# Fitting a nanobody to a helix and a strand edge

A surface that combines a helix with an exposed β-strand poses two chemical problems. Its side chains need partners of matching shape and polarity, while its backbone offers hydrogen bonds only to groups at the proper distance and angle. The site considered here, on a restriction endonuclease type IV Mrr domain-containing protein, has both features, and mixes methionines and a tryptophan with arginine, histidine and glutamine.

Target sequence: MRNSSESKEHAELINMMVRHFIGQGARNVRADISGVTTPDVIHGTKQDHVPDLTVDKNGTRIILEAETSSTISDSHTASQWSLFSDAAQKAGGEFHVVVPKGYRGEAQQRATALAIKVHTIWTLS

Starting nanobody: QVQLQESGGGLVQPGGSLRLSCAASGSPVSIMDMGWYRQPPGKQREWVATILSGGTLNYADSVKGRFAISRDNAKNTVYLQMNDLKPEDTAVYYCNAIRGPDFSWGQGTQVTVSS

Predicted complex (target, then binder):
Amino acid sequence: MRNSSESKEHAELINMMVRHFIGQGARNVRADISGVTTPDVIHGTKQDHVPDLTVDKNGTRIILEAETSSTISDSHTASQWSLFSDAAQKAGGEFHVVVPKGYRGEAQQRATALAIKVHTIWTLS
Amino acid sequence: QVQLQESGGGLVQPGGSLRLSCAASGSPVSIMDMGWYRQPPGKQREWVATILSGGTLNYADSVKGRFAISRDNAKNTVYLQMNDLKPEDTAVYYCNAIRGPDFSWGQGTQVTVSS
């Protein structure tokens, strides 16, 4: 569960990625933010999850999660990333993550610890 | 690290023109995806135009035919030519650059279109 400050940080990261993909000419943008169609649920063996963002870019489906500075280590995040990475691979698509400035290393360490592929870890330079 | 500095904003009458500049340092503009965004008063930042590293240009529907994005590799600068300006174009305009998976932003330049 995120507090009010984390909810703002999370939404801002999603909004940034939505605008980015629109500018790249992507289609079928869906996101967990106000005024945008919500992504479809992805069903797992133990838990279902709804991604923060899905988009089609150049024939490739991208499933993307935004993490705050405090959520990368959560067990909920492990469940989401494992499911979304698997779903992306099965669809011939990509699983991406966006994190705040300075947290790319932590996100990469988490992906390695989970033994999953994250195609791109986006951040602010 | 990429640094971006916008310039060229100002006050203009409806129907007028402005050219915004975004000077980049730390990486050539030719290998980055570059874009312009704007934040109207009291609203969220919105996308305006993008020039991809490969040269593809994309525009928001609201500015197509009026705005043109371009780059000058020798000056390491990206431009936004804004023609036929309307009051709804009033905003702080931000330049953005993407190198690999990293986003960089300028500090913004104010454009005010008033009758």

Residues are numbered sequentially along each chain, not by an antibody convention. The nanobody's framework, CDR1 and CDR2 meet the target helix around R19 to Q24, while CDR3 reaches both that helix and the target's C-terminal strand. Each round makes one substitution in the parent, the best design so far. All structures and binding effects are computed estimates, and experiments would be needed to confirm them.

## Round 1: P101Y

P101, in the binder's CDR3, rests against target W122, and its backbone hydrogen-bonds to target R104 and T123. With tyrosine here, the design is a far poorer predicted binder. No reliable binding pose emerges, perhaps because a large ring cannot fit where the loop runs so close to the strand.

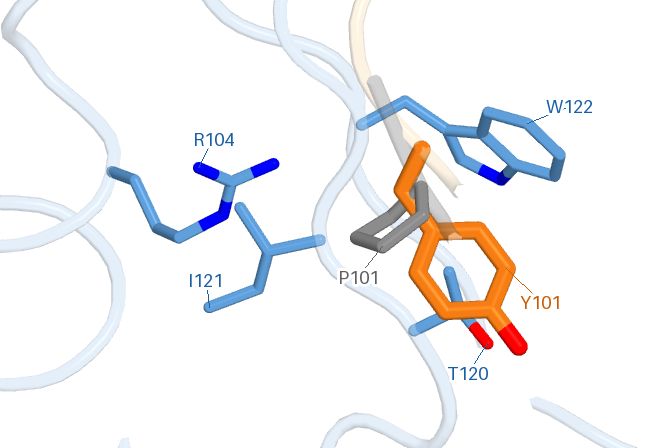
P101Y near target R104, T120, I121 and W122, with the old side chain in gray, the new one in orange and target residues in blue. Here and below, any dashes link polar atoms that lie close in one sampled model; some don't hold up in repeat predictions, and the text doesn't count them.

## Round 2: F103S

Binder F103 lies against target M16, M17, H20, W122 and L124, and its backbone pairs with T123 and S125. The serine variant scores far below the parent. Its placement is uncertain, but a small polar side chain would presumably leave the largely nonpolar space between helix and strand unfilled.

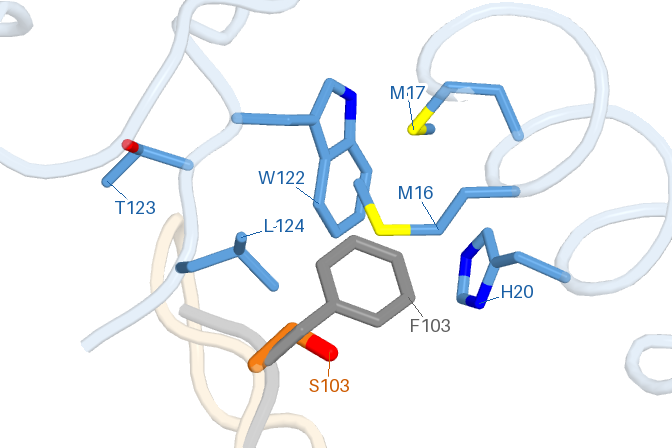
F103S, overlaid on the parent's pose, with target M16, M17, H20, W122, T123 and L124.

## Round 3: N58S

In CDR2, binder N58 hydrogen-bonds to the backbone of target G23. Substituting serine is expected to hurt binding badly. The complex can no longer be modelled with confidence. Serine can also form hydrogen bonds, but it is shorter and may not reach this one.

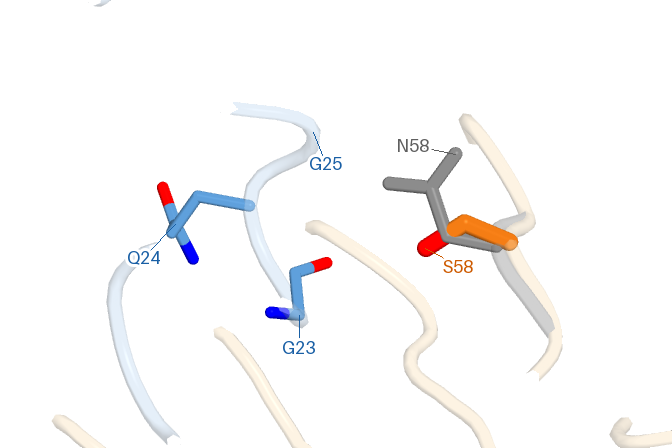
N58S, overlaid on the parent's pose, beside target G23, Q24 and G25.

## Round 4: D102T

D102 of CDR3 forms a salt bridge with target R104 and touches S125. The threonine variant outperforms the parent in silico and becomes the new parent. T102 lies against target L124 and S125, while the salt bridge and one backbone hydrogen bond from binder F103 to S125 disappear.

An exposed salt bridge often contributes little, since both charges are already well solvated. Threonine's compact, branched side chain favors an extended backbone and may suit the end of the strand better.

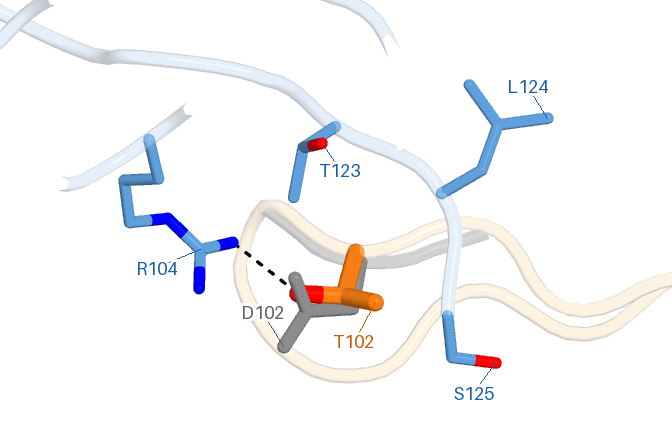
D102T with target R104, T123, L124 and S125.

## Round 5: I98D

Binder I98, in CDR3, leans on the ring of target H20. With aspartate in its place, the design is far inferior by the score. It has no dependable pose. A carboxylate is costly to remove from water and probably cannot replace isoleucine's nonpolar cover over the ring.

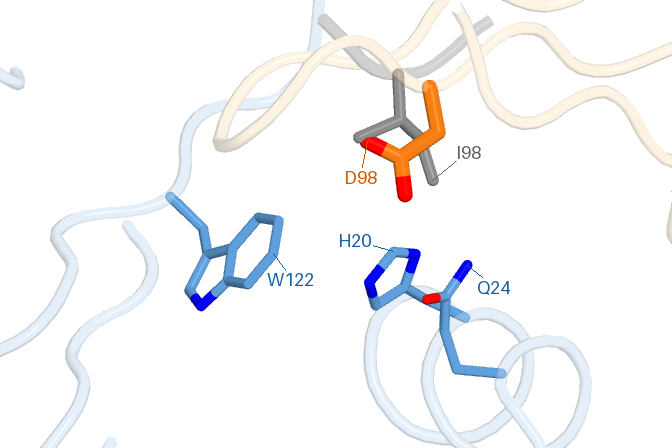
I98D near target H20, Q24 and W122.

## Round 6: F103L

Leucine is tried in place of binder F103, whose ring contacts target M16, M17, H20, W122 and L124. The variant underperforms by a wide margin in silico. No convincing complex is predicted, suggesting that hydrophobicity alone is insufficient and that the size and flatness of the ring matter.

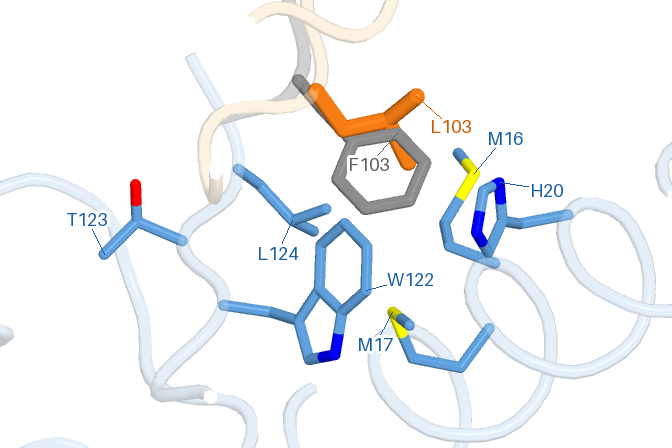
F103L among target M16, M17, H20, W122, T123 and L124.

## Round 7: G100A

G100 in CDR3 only grazes target W122. Adding a methyl group to make alanine gives a much poorer predicted binder. Yet A100 now packs against W122, binder P101 gains contact with target R104, and binder F103 recovers its hydrogen bond to S125. These gains do not explain the result; the loop may need a backbone conformation that glycine adopts more easily.

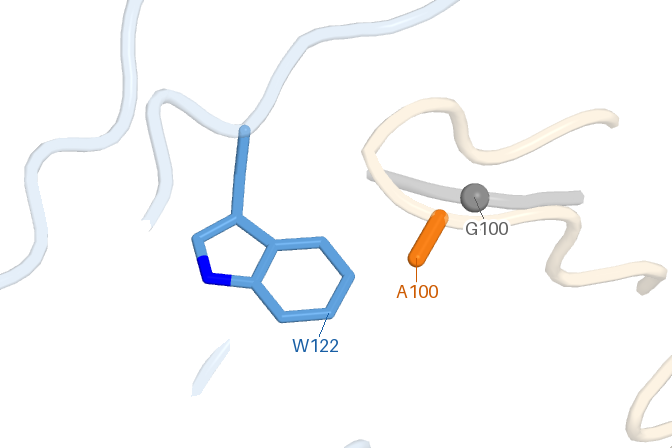
G100A beside target W122.

## Round 8: L52F

Binder L52, in CDR2, brushes target G23 and Q24. The phenylalanine variant scores below the parent. F52 lies against Q24, but binder D33 loses its hydrogen bond to that residue and binder T50 loses its packing on G23. The new ring may gain its contact at its neighbors' expense.

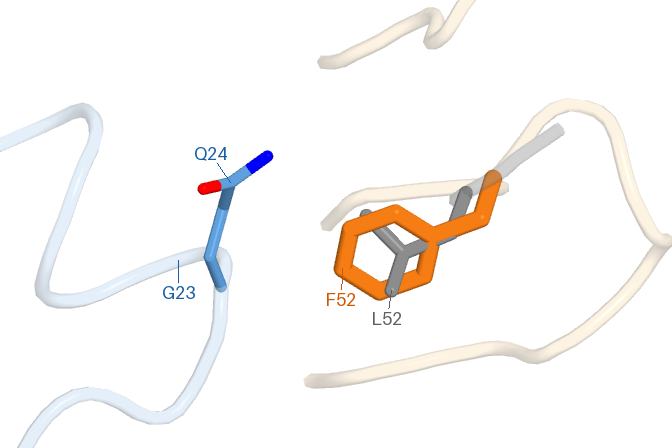
L52F with target G23 and Q24.

## Round 9: L52Q

The same leucine, in light contact with target G23 and Q24, is now replaced by glutamine. This substitution is expected to hurt. Q52 packs against Q24, and binder P101 gains a backbone hydrogen bond to target R104, so the contacts offer no clear cause. Neither an aromatic nor a polar side chain seems to profit from closer contact with Q24.

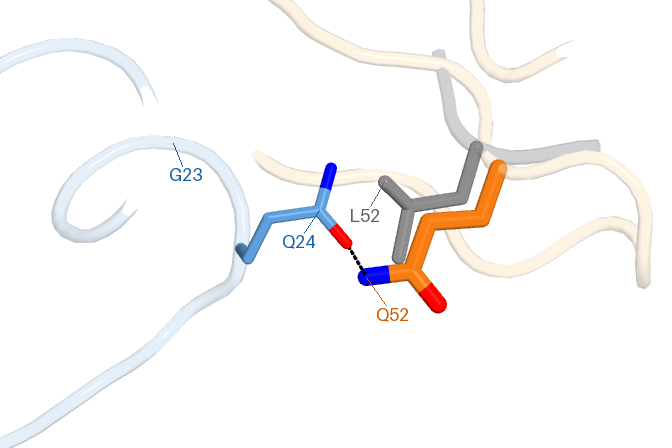
L52Q with target G23 and Q24.

## Round 10: F103W

Tryptophan offers a larger aromatic surface than binder F103, which sits between target M16, M17 and H20 on one side and W122 and L124 on the other. The variant scores far below the parent. It cannot be placed reliably. Together with the serine and leucine results, this suggests a pocket with little tolerance for either smaller or larger occupants.

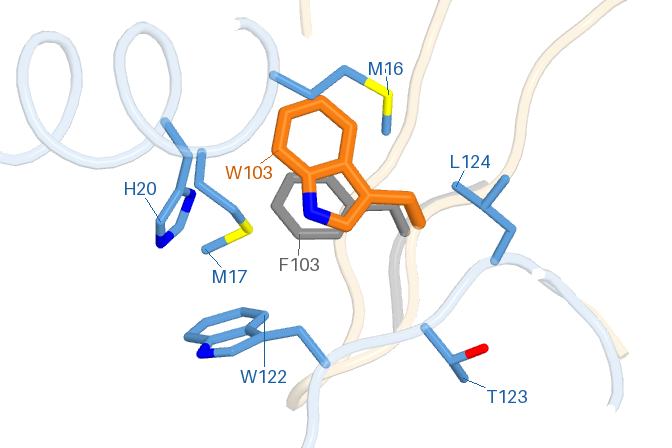
F103W among target M16, M17, H20, W122, T123 and L124.

## Round 11: P101V

In the present parent, binder P101 touches target W122 and pairs with the backbone of T123. Valine makes the design markedly inferior by the score. V101 keeps both interactions and adds contacts with target R104, T120 and I121, while binder F103 regains a hydrogen bond to S125. The extra contacts do not account for the loss. As with tyrosine, a projecting side chain may force an awkward fit against the strand.

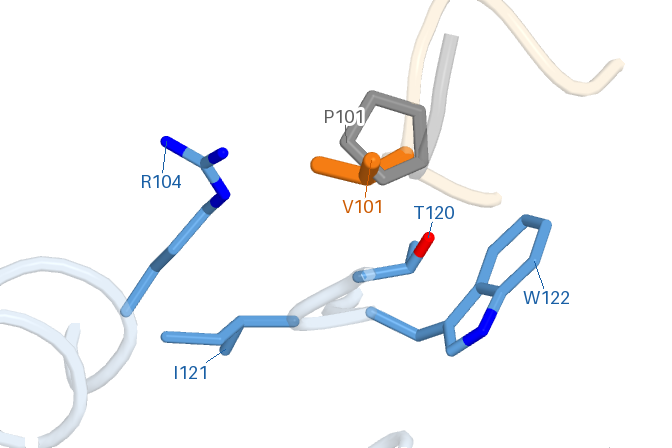
P101V with target R104, T120, I121 and W122.

## Round 12: T50L

Binder T50, in CDR2, sits against target G23. Replacing it with leucine is expected to hurt binding severely. L50 still touches G23, so the contacts reveal little. Because glycine leaves the target backbone exposed, a small hydroxyl-bearing partner may suit it better than a longer hydrocarbon.

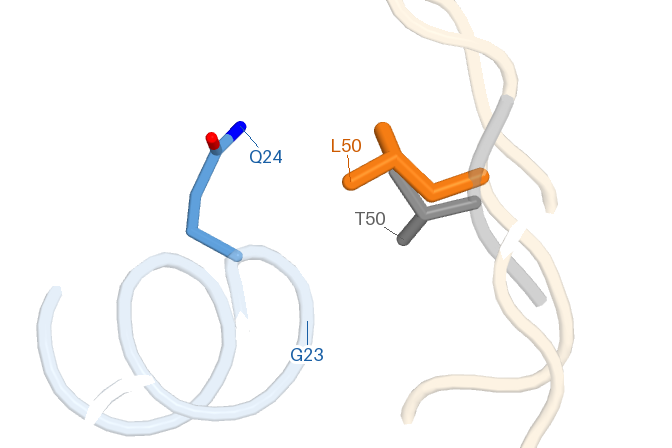
T50L beside target G23 and Q24.

## Round 13: D33F

D33, in the binder's CDR1, hydrogen-bonds to target Q24. The phenylalanine variant is a far poorer predicted binder. No trustworthy pose is found. The ring cannot take over the carboxylate's hydrogen bond, and it probably crowds this polar spot as well.

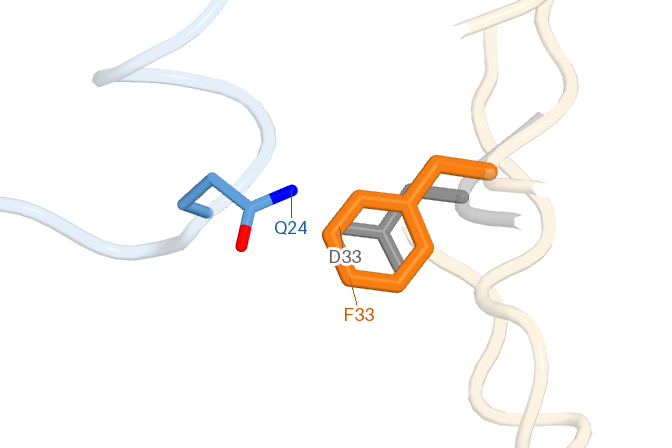
D33F beside target Q24.

## Round 14: P101G

Glycine removes the ring of binder P101, which rests on target W122 while its backbone pairs with T123. The variant scores far above the parent and takes its place. G101 keeps the T123 pairing, and the backbones of binder G100 and G101 both gain hydrogen bonds to target R104. This position no longer packs on W122, and binder framework residue R45 loses a backbone hydrogen bond to target R19.

The likely gain is backbone freedom: two consecutive glycines can turn their peptide groups toward the arginine. This reading also fits tyrosine and valine, which add bulk without glycine's flexibility.

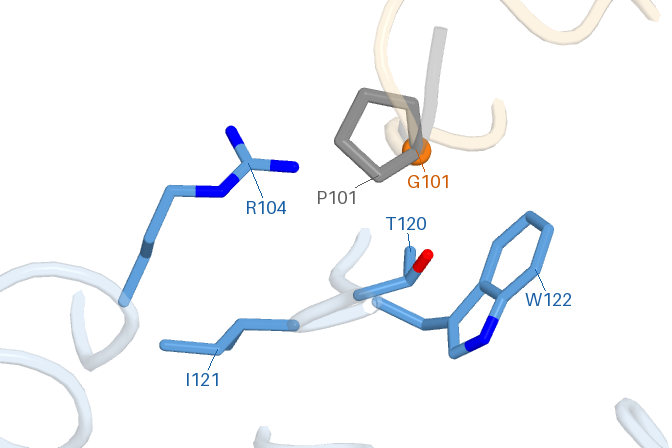
P101G with target R104, T120, I121 and W122.

## Round 15: L52F

Phenylalanine is tried again at binder position 52, where leucine in the new parent makes only glancing contact with target Q24. The variant underperforms in silico. As in round 8, F52 presses on Q24 and binder D33 loses its hydrogen bond. That loss may contribute, although glutamine scored below its parent without it.

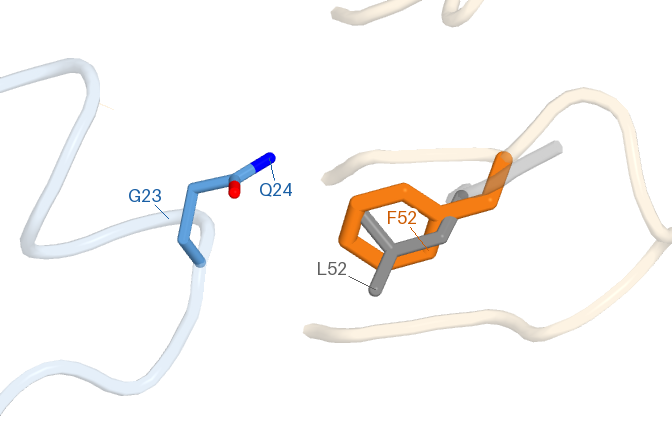
L52F in the G101 parent, with target G23 and Q24.

## Round 16: N58G

Glycine removes the side chain with which binder N58 hydrogen-bonds to the backbone of target G23. The resulting design is far inferior by the score. G58 makes no persistent contact with the target. Since serine also fared badly, the position appears to need both a polar group and asparagine's reach.

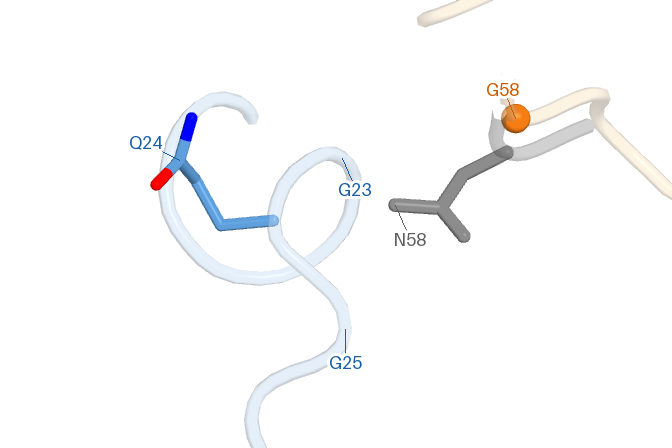
N58G near target G23, Q24 and G25.

## Round 17: F103L

Binder F103 now contacts target M16, M17, H20 and W122, with backbone bonds to T123 and S125. Leucine, tested in this parent, again gives a much poorer predicted binder. The pose is once more uncertain, so the more flexible loop apparently does not relieve the need for the phenyl ring.

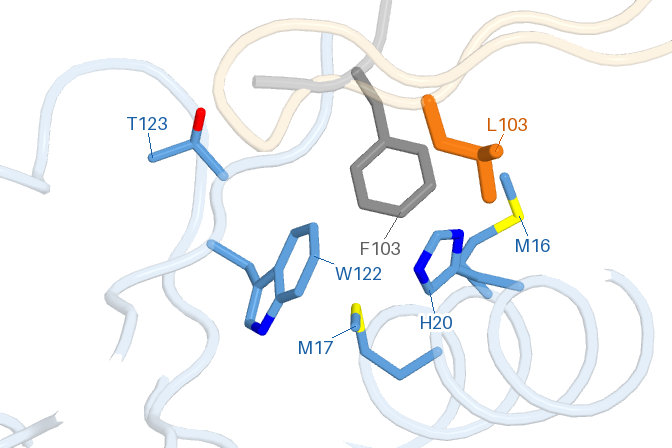
F103L in the G101 parent, with target M16, M17, H20, W122 and T123.

## Round 18: F103G

Glycine strips binder F103 of the ring that meets target M16, M17, H20 and W122. The variant scores far below the parent. No credible pose remains. Glycine could in principle still pair with the strand, but backbone bonds seem insufficient when the pocket is empty.

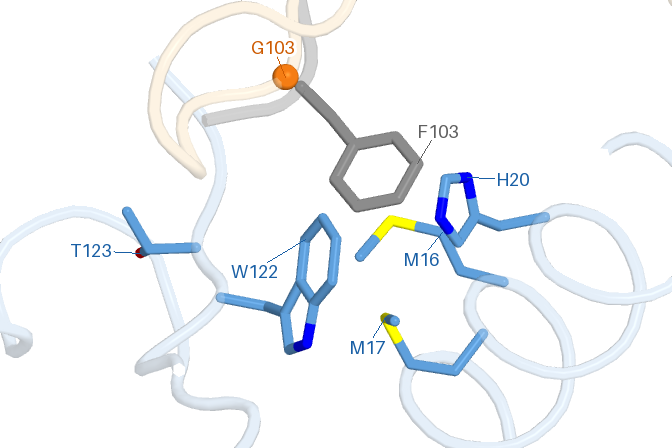
F103G, overlaid on the parent's pose, with target M16, M17, H20, W122 and T123.

## Round 19: T102Q

In this parent, binder T102 hydrogen-bonds to target R104 and lies along T123, L124 and S125. Substituting glutamine is expected to hurt greatly. The binding mode becomes uncertain. Glutamine is polar too, but its long, mobile side chain probably cannot reproduce the close fit of threonine, which also scored above the unbranched aspartate.

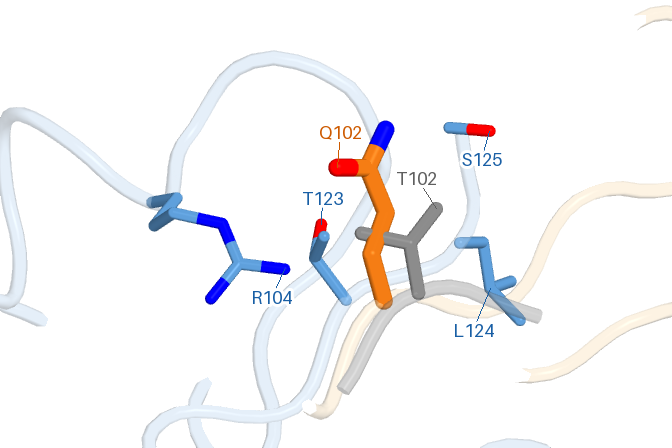
T102Q with target R104, T123, L124 and S125.

## What this target asks of a binder

The best design is that of round 14, which carries D102T and P101G. It is a far better predicted binder than the starting nanobody, and its interface is modelled with confidence.

Final sequence: QVQLQESGGGLVQPGGSLRLSCAASGSPVSIMDMGWYRQPPGKQREWVATILSGGTLNYADSVKGRFAISRDNAKNTVYLQMNDLKPEDTAVYYCNAIRGGTFSWGQGTQVTVSS

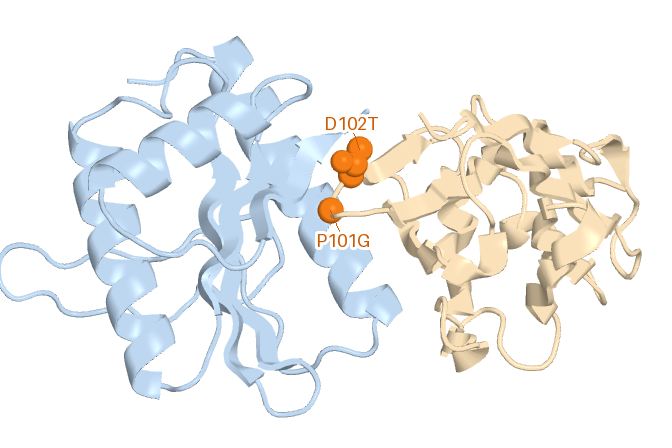
The final complex, with the target in pale blue, the binder in pale orange and side chains that differ from the start as orange spheres.

In CDR3, the predictions favor phenylalanine at binder position 103, set among target M16, M17, H20 and W122, with its backbone paired to T123 and S125. Every replacement tried, smaller or larger, scores far lower. They favor glycines at 100 and 101, whose backbones engage target R104, and a compact polar threonine at 102. Nonpolar I98 covers target H20, and binder S104, which was not varied, hydrogen-bonds to target S125.

At the end of the target helix, the predictions favor modestly sized polar side chains: binder D33 for Q24, and T50 and N58 for the backbone of G23. Leucine is preferred at binder position 52 despite its light contact. Framework Y37 rests on target R19 and W47 on I22 and G23, although neither was tested.

The changes to avoid, by these predictions, are added bulk at binder positions 33, 50, 100 and 101, a negative charge at 98, a shorter side chain at 58 and a longer one at 102. Extra contacts alone are a poor guide here, since the predictions favor one well-fitted aromatic anchor and a loop free to lay its backbone along the target.